# A nanobody against a VbhA antitoxin domain

A mostly helical surface that mixes nonpolar side chains with acidic and basic ones poses an awkward chemical problem: covering the greasy patches also strips water from the charges beside them. The target here, an antitoxin VbhA domain-containing protein from Planctomycetia, presented such a surface. All structures and binding effects below came from computation rather than experiment.

Target sequence: MATATTASALNRMLDPPSRSLSVEAARVIVALEIDAALQDRIEELADRCNEGMLTPEERAEYDGYVEGAEILSLLKLKARRLLGGRDVA

Starting nanobody: QVQLQESGGGLVQAGGSLRLSCKASGITVRSYIMTWYRQAPGKERELVALIRLLGGTTTVDSVKGRFTISRDNVQNTVYLEMNNLKPEDTAVYYCNALDVKTLEEYWGQGTQVTVSS

Backbone model:
């Protein structure tokens, strides 16, 4: 589970490398998708979460996907900024 | 169609308080990672606070102790309570919804917060 410090630290760590991305790398990052099998697993865990049925192991797995989504969202935001300031805009 | 509609911004004196609202339609806020971002003129958009599906929250250090994110699942609304406001908090504040499984995101149009000294 990410904390306020974790989110701030991730932004600070990701900002310098995001400025060095090539346009091609930024396009790949913006287009990242979760594969269908993993989407099904996340949906299954979300349903079990809504029903109060997550085991401790499933809770840890789900928290990992939530944290991963947060990281990817920040990375995509930075990549979009690079693209929006050049040929994409 | 998904819409996020921010409100509650305005002009306030330093030390004052505001409560921003983000009312959602087309999605259920309980099922998304809901985030407030802000963007000051000439600066990059930055994360301010988020609330996760299970209710865990994160608030960045610059506003810790002053800003609180919360969620009302019945009203399908996310709030940002801002206290002890400072001129450096002046920005457009944006609501964001992130789908964990697809990584799709939705953005509101923003609400202006201006803190005068």
């Amino acid at each position: 589970m990410a904390t306020a410090t974790t989110a701030s630290a991730l932004n600070r760590m990701l900002d310098p490398p995001s400025r060095s991305l090539s346009v091609e790398a930024a396009r790949v990052i913006v287009a990242l998708e979760i594969d269908a099998a993993l989407q099904d697993r996340i949906e299954e865990l979300a349903d079990r979460c809504n029903e109060g049925m997550l085991t401790p192991e499933e809770r840890a797995e789900y928290d990992g996907y939530v944290e991963g989504a947060e990281i990817l969202s920040l990375l995509k935001l930075k990549a979009r900024r690079l693209l929006g300031g050049r040929d994409v805009a | 169609q998904v819409q996020l509609q921010e409100s509650g911004g305005g002009l306030v004196q330093a030390g004052g308080s505001l409560r921003l609202s983000c009312k959602a339609s087309g999605i259920t806020v309980r099922s998304y990672i809901m985030t407030w971002y802000r963007q000051a003129p000439g600066k990059e958009r930055e994360l301010v606070a988020l609330i996760r599906l299970l209710g865990g929250t994160t608030t960045v250090d610059s506003v810790k102790g002053r800003f609180t994110i919360s969620r009302d699942n019945v009203q399908n609304t996310v709030y940002l309570e801002m206290n002890n406001l400072k001129p450096e908090d002046t920005a457009v504040y944006y609501c964001n919804a992130l789908d964990v499984k697809t990584l799709e995101e939705y953005w509101g149009q923003g609400t202006q917060v201006t803190v005068s000294s």

Numbering runs sequentially along each chain, not by an antibody scheme. Each candidate was made by editing the best nanobody so far, the incumbent, and was compared with it.

## CDR2 and the middle of the helical face

The first candidate combined p.Arg30Tyr, p.Leu54Ile, p.Thr102Ile and p.Leu103Lys, and was predicted to bind far more weakly. No reliable binding arrangement emerged. Binder Leu54 had rested against target Cys49 and Arg59, while positions 30 and 102 only grazed the surface. In CDR3, Leu103 had nestled among target Ile34, Ala69, Leu72 and Lys76. A lysine would plausibly suit that largely nonpolar patch poorly, although no edit was isolated.

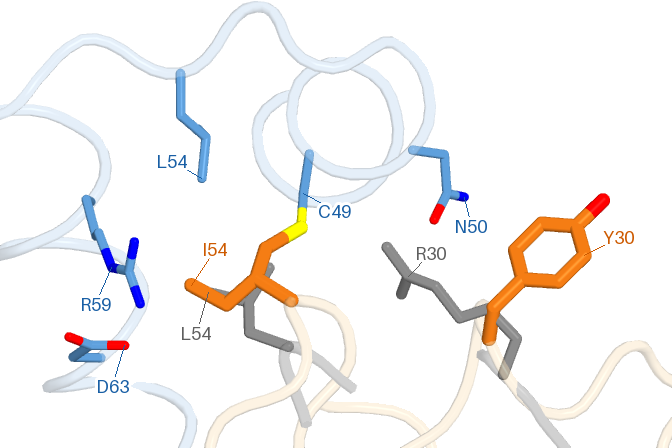
The p.Leu54Ile and p.Arg30Tyr edits near target Cys49, Asn50 and Arg59, with old side chains gray, new ones orange and target residues blue. Dashes in these pictures mark polar contacts in a single prediction; the text goes by what most predictions agree on, which may be fewer bonds.

With p.Leu50Gly, p.Gly56Phe and p.Thr102Asn, predicted binding was reduced. Glycine gave up the contact of binder Leu50 with target Glu70, Phe56 found no steady partner, and Asn102 still only brushed target Gln39. A new hydrogen bond from binder Arg30 to the backbone of target Asn50 was apparently too little compensation.

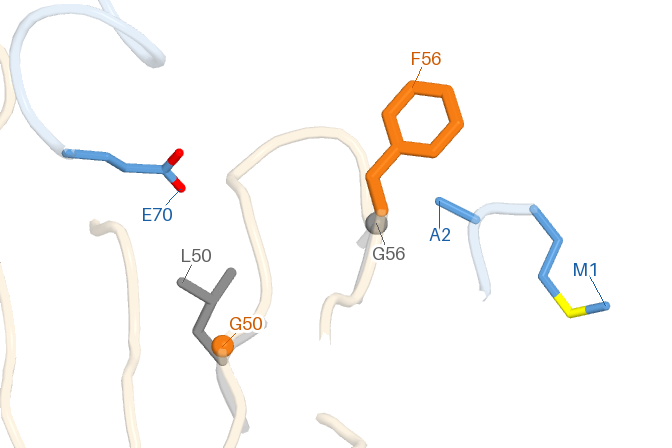
The p.Gly56Phe and p.Leu50Gly edits with target Met1, Ala2 and Glu70.

The single edit p.Arg52Pro sharply decreased predicted affinity. This CDR2 arginine had lain against target Val66 and formed a salt bridge with Glu70, serving nonpolar and charged neighbours at once. Proline lacked that reach and charge, and may also have distorted the loop. The complex could no longer be modelled with confidence.

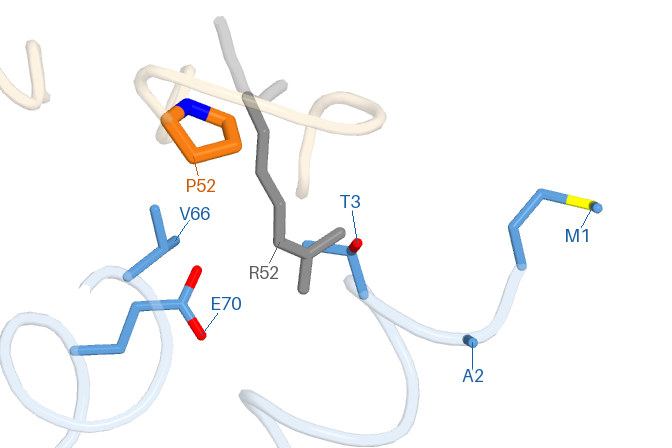
The p.Arg52Pro edit beside target Val66 and Glu70.

A candidate carrying p.Tyr32Phe, p.Arg52Leu, p.Thr58Ile and p.Lys101Ser was predicted to bind much more weakly. Its placement was uncertain. Binder Tyr32 had had no steady partner, Thr58 had touched target Thr3 and Ala4, and Lys101 had met target Ile42. Leucine at 52 could not pair with target Glu70, a likely but unproven cause.

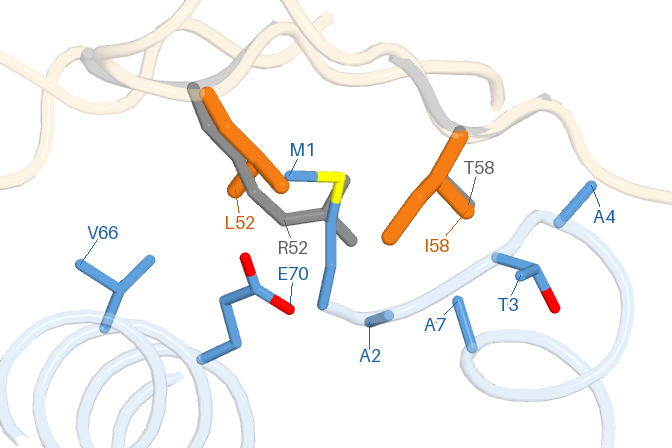
The p.Thr58Ile and p.Arg52Leu edits, overlaid on the incumbent's pose, near target Thr3, Ala4, Val66 and Glu70.

Predicted binding was also greatly reduced by p.Arg52Leu, p.Gly56Ser, p.Thr58Phe and p.Lys101Leu. Again no dependable complex resulted. The salt bridge to target Glu70 was ruled out once more, but the bulky ring beside the target's N-terminus or the other edits could have contributed.

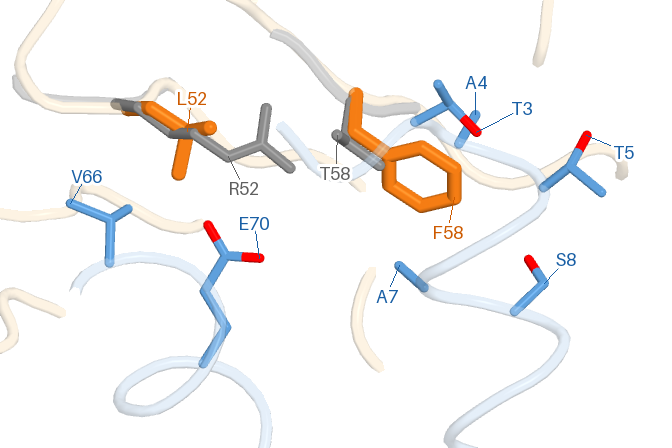
The p.Thr58Phe and p.Arg52Leu edits, overlaid on the incumbent's pose, near target Thr3, Ala4, Val66 and Glu70.

With p.Leu53Pro alone, the nanobody was predicted to bind more tightly and became the incumbent. Leucine had scarcely reached target Tyr62, whereas proline sat against both Tyr62 and Val66. Binder Leu54 traded target Cys49 for Tyr62 and Asp63, and binder Ser31 gained a hydrogen bond to target Asn50. The compact, rigid ring probably helped seat CDR2 on the helix.

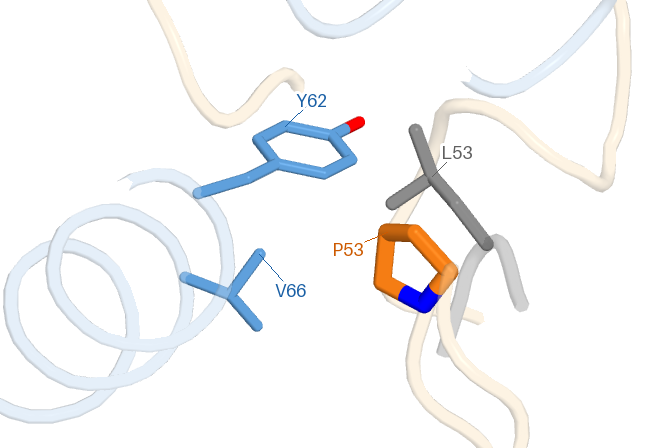
The p.Leu53Pro edit beside target Tyr62 and Val66.

## CDR3, CDR1 and the acidic flank

Together, p.Thr28Asn, p.Lys101Asp and p.Leu103Ala caused a large decrease in predicted affinity. No convincing pose remained. Binder Thr28 had made no steady contact, but Lys101 had lain along target Gln39, Ile42 and Glu43. Aspartate there might repel Glu43, while alanine at 103 would fill little of the patch around target Leu72.

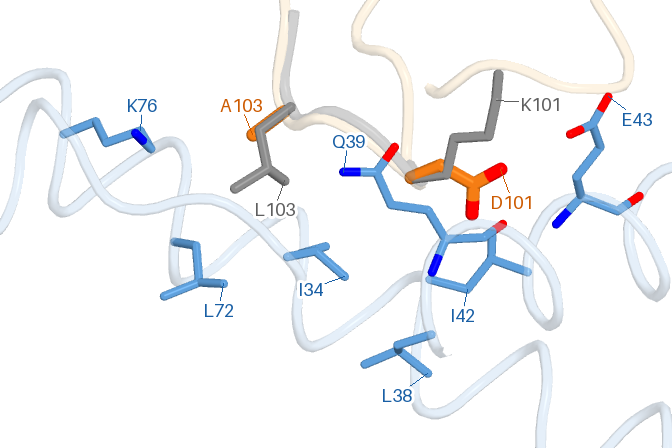
The p.Leu103Ala and p.Lys101Asp edits, overlaid on the incumbent's pose, near target Ile34, Ile42, Glu43 and Leu72.

The next candidate, with p.Pro53Leu, p.Thr58Ile and p.Leu103Gly, was predicted to bind far more weakly. It could not be placed reliably. The edits removed the proline on target Tyr62, the threonine that now hydrogen-bonded to the backbone of target Thr3 and Ala4, and the whole side chain at 103. Their separate costs were unknown.

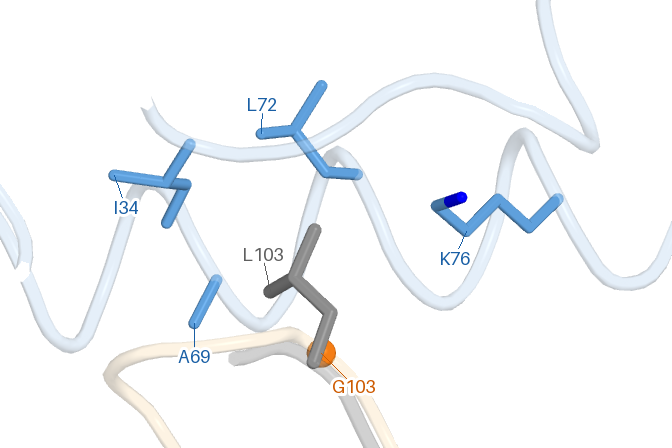
The p.Leu103Gly edit, overlaid on the incumbent's pose, with target Ile34, Ala69, Leu72 and Lys76.

On its own, p.Lys101Ser left predicted binding essentially unchanged, and the incumbent stayed. Serine kept contact with target Gln39 and Ile42 but not Glu43, suggesting that lysine's length and charge were dispensable.

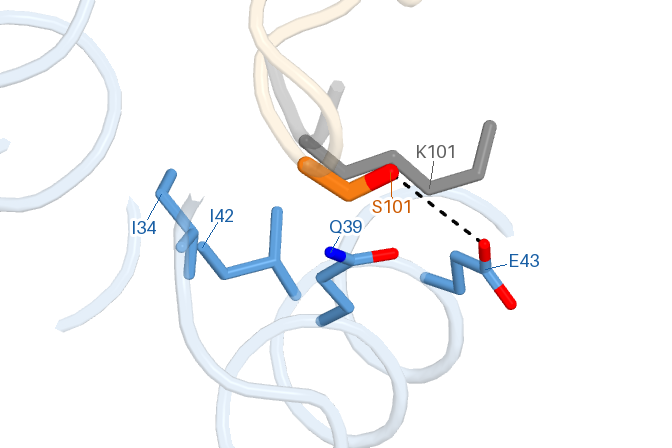
The p.Lys101Ser edit beside target Gln39, Ile42 and Glu43.

Predicted affinity was likewise about the same after p.Ser31Arg, which was not kept. This CDR1 position exchanged its hydrogen bond to target Asn50 for contact with Ala46 and a salt bridge to Asp47. An exposed ion pair must compete with water, which may explain the even trade.

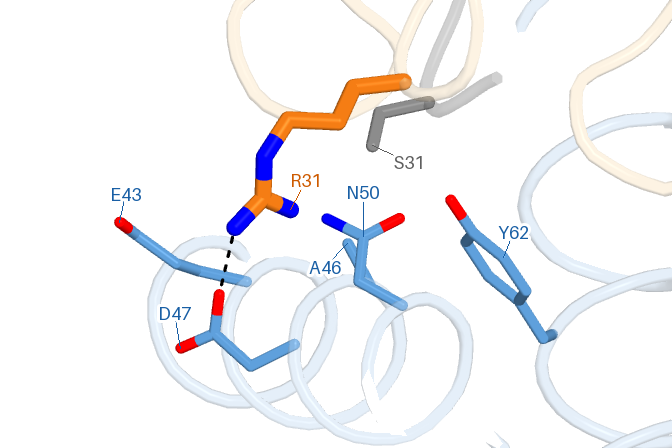
The p.Ser31Arg edit near target Ala46, Asp47 and Asn50.

Combining p.Arg52Asn, p.Pro53Leu, p.Gly56Arg and p.Leu103Gly greatly reduced predicted binding. No trustworthy arrangement was found. Binder Gly56 had only skimmed the target's N-terminus, but the other edits removed side chains that engaged target Glu70, Tyr62 and Leu72, so no single cause could be assigned.

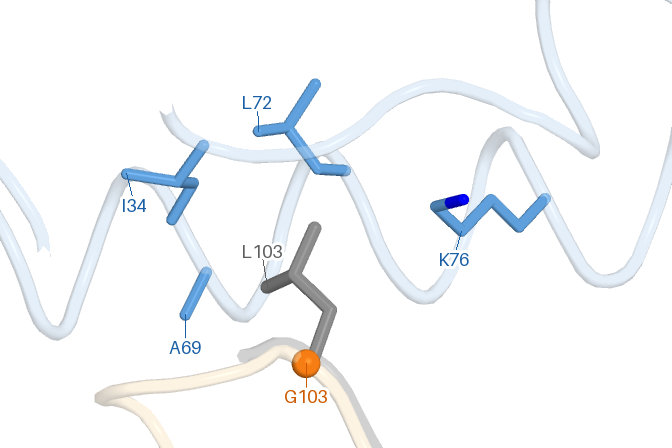
The p.Leu103Gly edit, overlaid on the incumbent's pose, among target Ile34, Ala69, Leu72 and Lys76.

The lone edit p.Lys101Leu gave a nanobody predicted to bind much more weakly. Leucine still touched target Ile42 and Glu43 but lost Gln39. Binder Val100 also left target Tyr65, and binder Thr58 lost its hydrogen bond to target Thr3. Since serine was tolerated, a branched, greasy group may have suited this polar rim poorly, though the contacts hardly explained so large a drop.

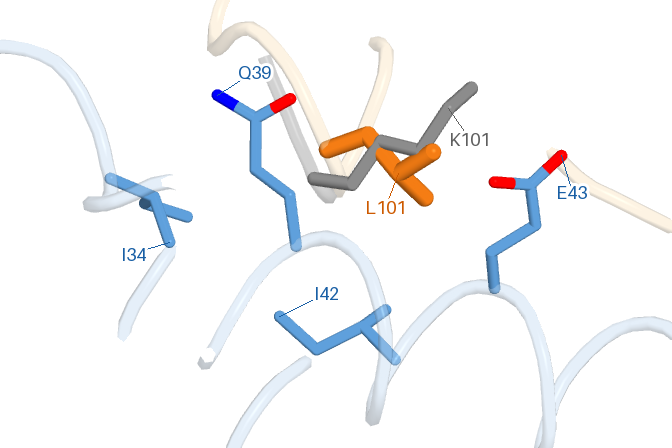
The p.Lys101Leu edit beside target Gln39, Ile42 and Glu43.

## The edges of CDR2 and their neighbours

Predicted binding was improved by p.Leu50Asn, p.Leu54Arg and p.Thr58Asn, and all three were carried forward. Binder Arg54 kept leucine's contacts with target Arg59, Tyr62 and Asp63, reached Cys49, and formed a salt bridge with Asp63, despite the nearby positive charge of Arg59. Both asparagines touched the target only lightly, and position 58 lost its hydrogen bonds. The binder's Asp61 backbone gained one to target Ser8. The salt bridge was a plausible contributor, but was not isolated.

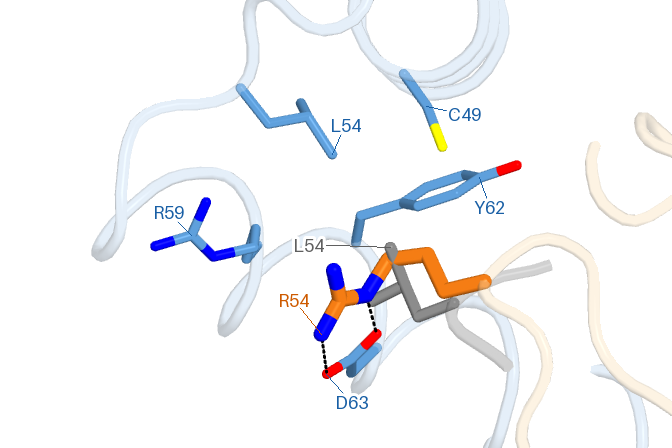
The p.Leu54Arg edit among target Cys49, Arg59, Tyr62 and Asp63.

Adding p.Ser31Arg, p.Thr59Pro, p.Asp99Asn and p.Lys101Ser increased predicted affinity, making a new incumbent. Binder Arg31 now bridged to both target Glu43 and Asp47, Ser101 hydrogen-bonded to Glu43, and Asn99 grazed it, with a negative charge removed from that acidic neighbourhood. The binder's Pro59 backbone hydrogen-bonded to target Thr5, and binder Arg52 added a salt bridge to target Glu67. Two of these edits had been neutral alone, so the gain may have come from the other two or from the combination.

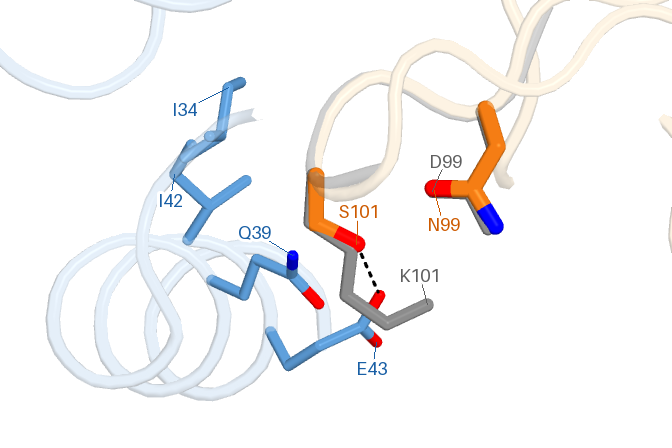
The p.Lys101Ser and p.Asp99Asn edits near target Gln39, Ile42 and Glu43.

A candidate with p.Arg54Leu, p.Pro59Arg and p.Glu105Asp was predicted to bind more weakly. Leucine preserved the packing at 54 but not the salt bridge to target Asp63. Position 59 moved its backbone hydrogen bond from target Thr5 to Ala4. Binder Asp105, one methylene shorter than glutamate, lost both the hydrogen bond to target Ser73 and the salt bridge to Arg80. Any of these could have mattered.

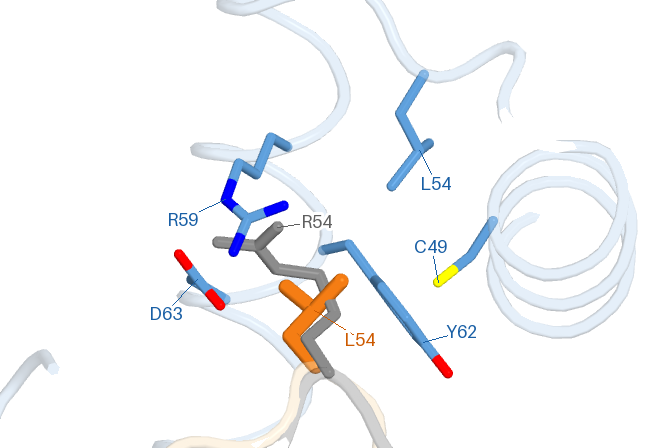
The p.Arg54Leu edit among target Cys49, Arg59, Tyr62 and Asp63.

After p.Arg30Pro, predicted binding was effectively unchanged, and the incumbent was retained. The arginine had only brushed target Cys49 and Asn50, and proline made no steady contact, so little seemed to depend on this side chain.

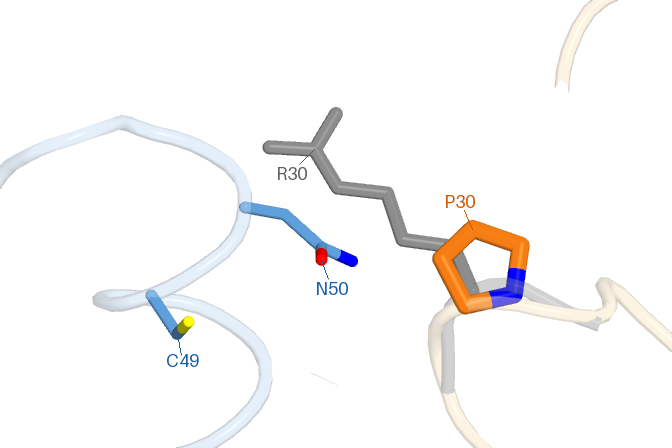
The p.Arg30Pro edit near target Cys49 and Asn50.

With p.Arg54Pro, predicted affinity decreased. Proline touched only target Tyr62, giving up Cys49, Arg59 and the salt bridge to Asp63. Binder Asp61 also lost its backbone hydrogen bond to target Ser8. This single edit supported the value of arginine's reach and charge, although backbone strain may have contributed.

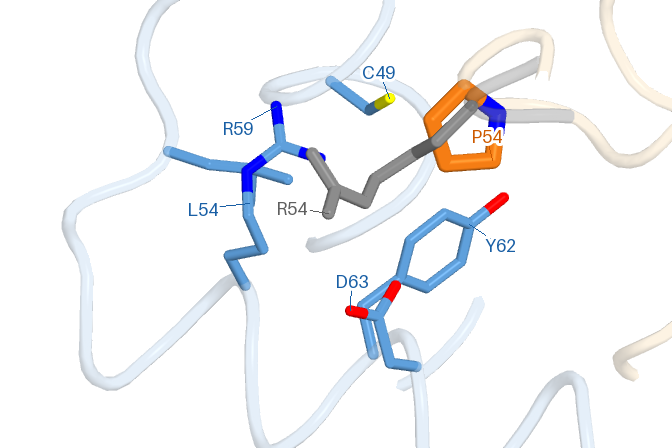
The p.Arg54Pro edit among target Cys49, Arg59, Tyr62 and Asp63.

## The whole interface

The best design carried p.Ser31Arg, p.Leu50Asn, p.Leu53Pro, p.Leu54Arg, p.Thr58Asn, p.Thr59Pro, p.Asp99Asn and p.Lys101Ser. It was predicted to bind far more tightly than the starting nanobody, with a confidently modelled interface.

Final nanobody: QVQLQESGGGLVQAGGSLRLSCKASGITVRRYIMTWYRQAPGKERELVANIRPRGGTNPVDSVKGRFTISRDNVQNTVYLEMNNLKPEDTAVYYCNALNVSTLEEYWGQGTQVTVSS

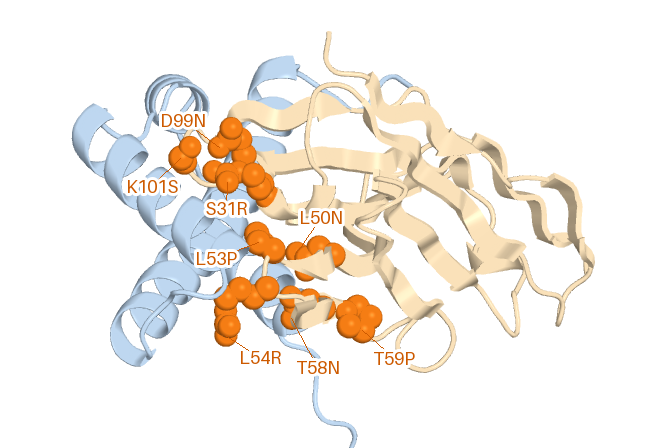
The final complex, with the target pale blue, the binder pale orange and side chains that differ from the start as orange spheres.

The predictions favored a nonpolar centre bordered by matched charges. In CDR2, that meant a compact proline at 53 on target Tyr62 and Val66, flanked by Arg52 reaching target Glu67 and Glu70 and Arg54 reaching target Asp63. In CDR3, binder Leu98, Val100 and Leu103 covered the surface around target Ala69. Every candidate that replaced Leu103 had much weaker predicted binding, though always with other edits present.

At the margins, the favored design paired binder Glu105 with target Arg80, framework Glu44 with target Arg19 and Arg81, and Asp61 with target Thr5 and Ser8. It met target Glu43 with arginine at 31 and a polar residue at 101, though neither edit helped alone. The predictions argued against replacing Arg52, putting proline at 54 or leucine at 101, and, less conclusively, shrinking or charging Leu103 or shortening Glu105.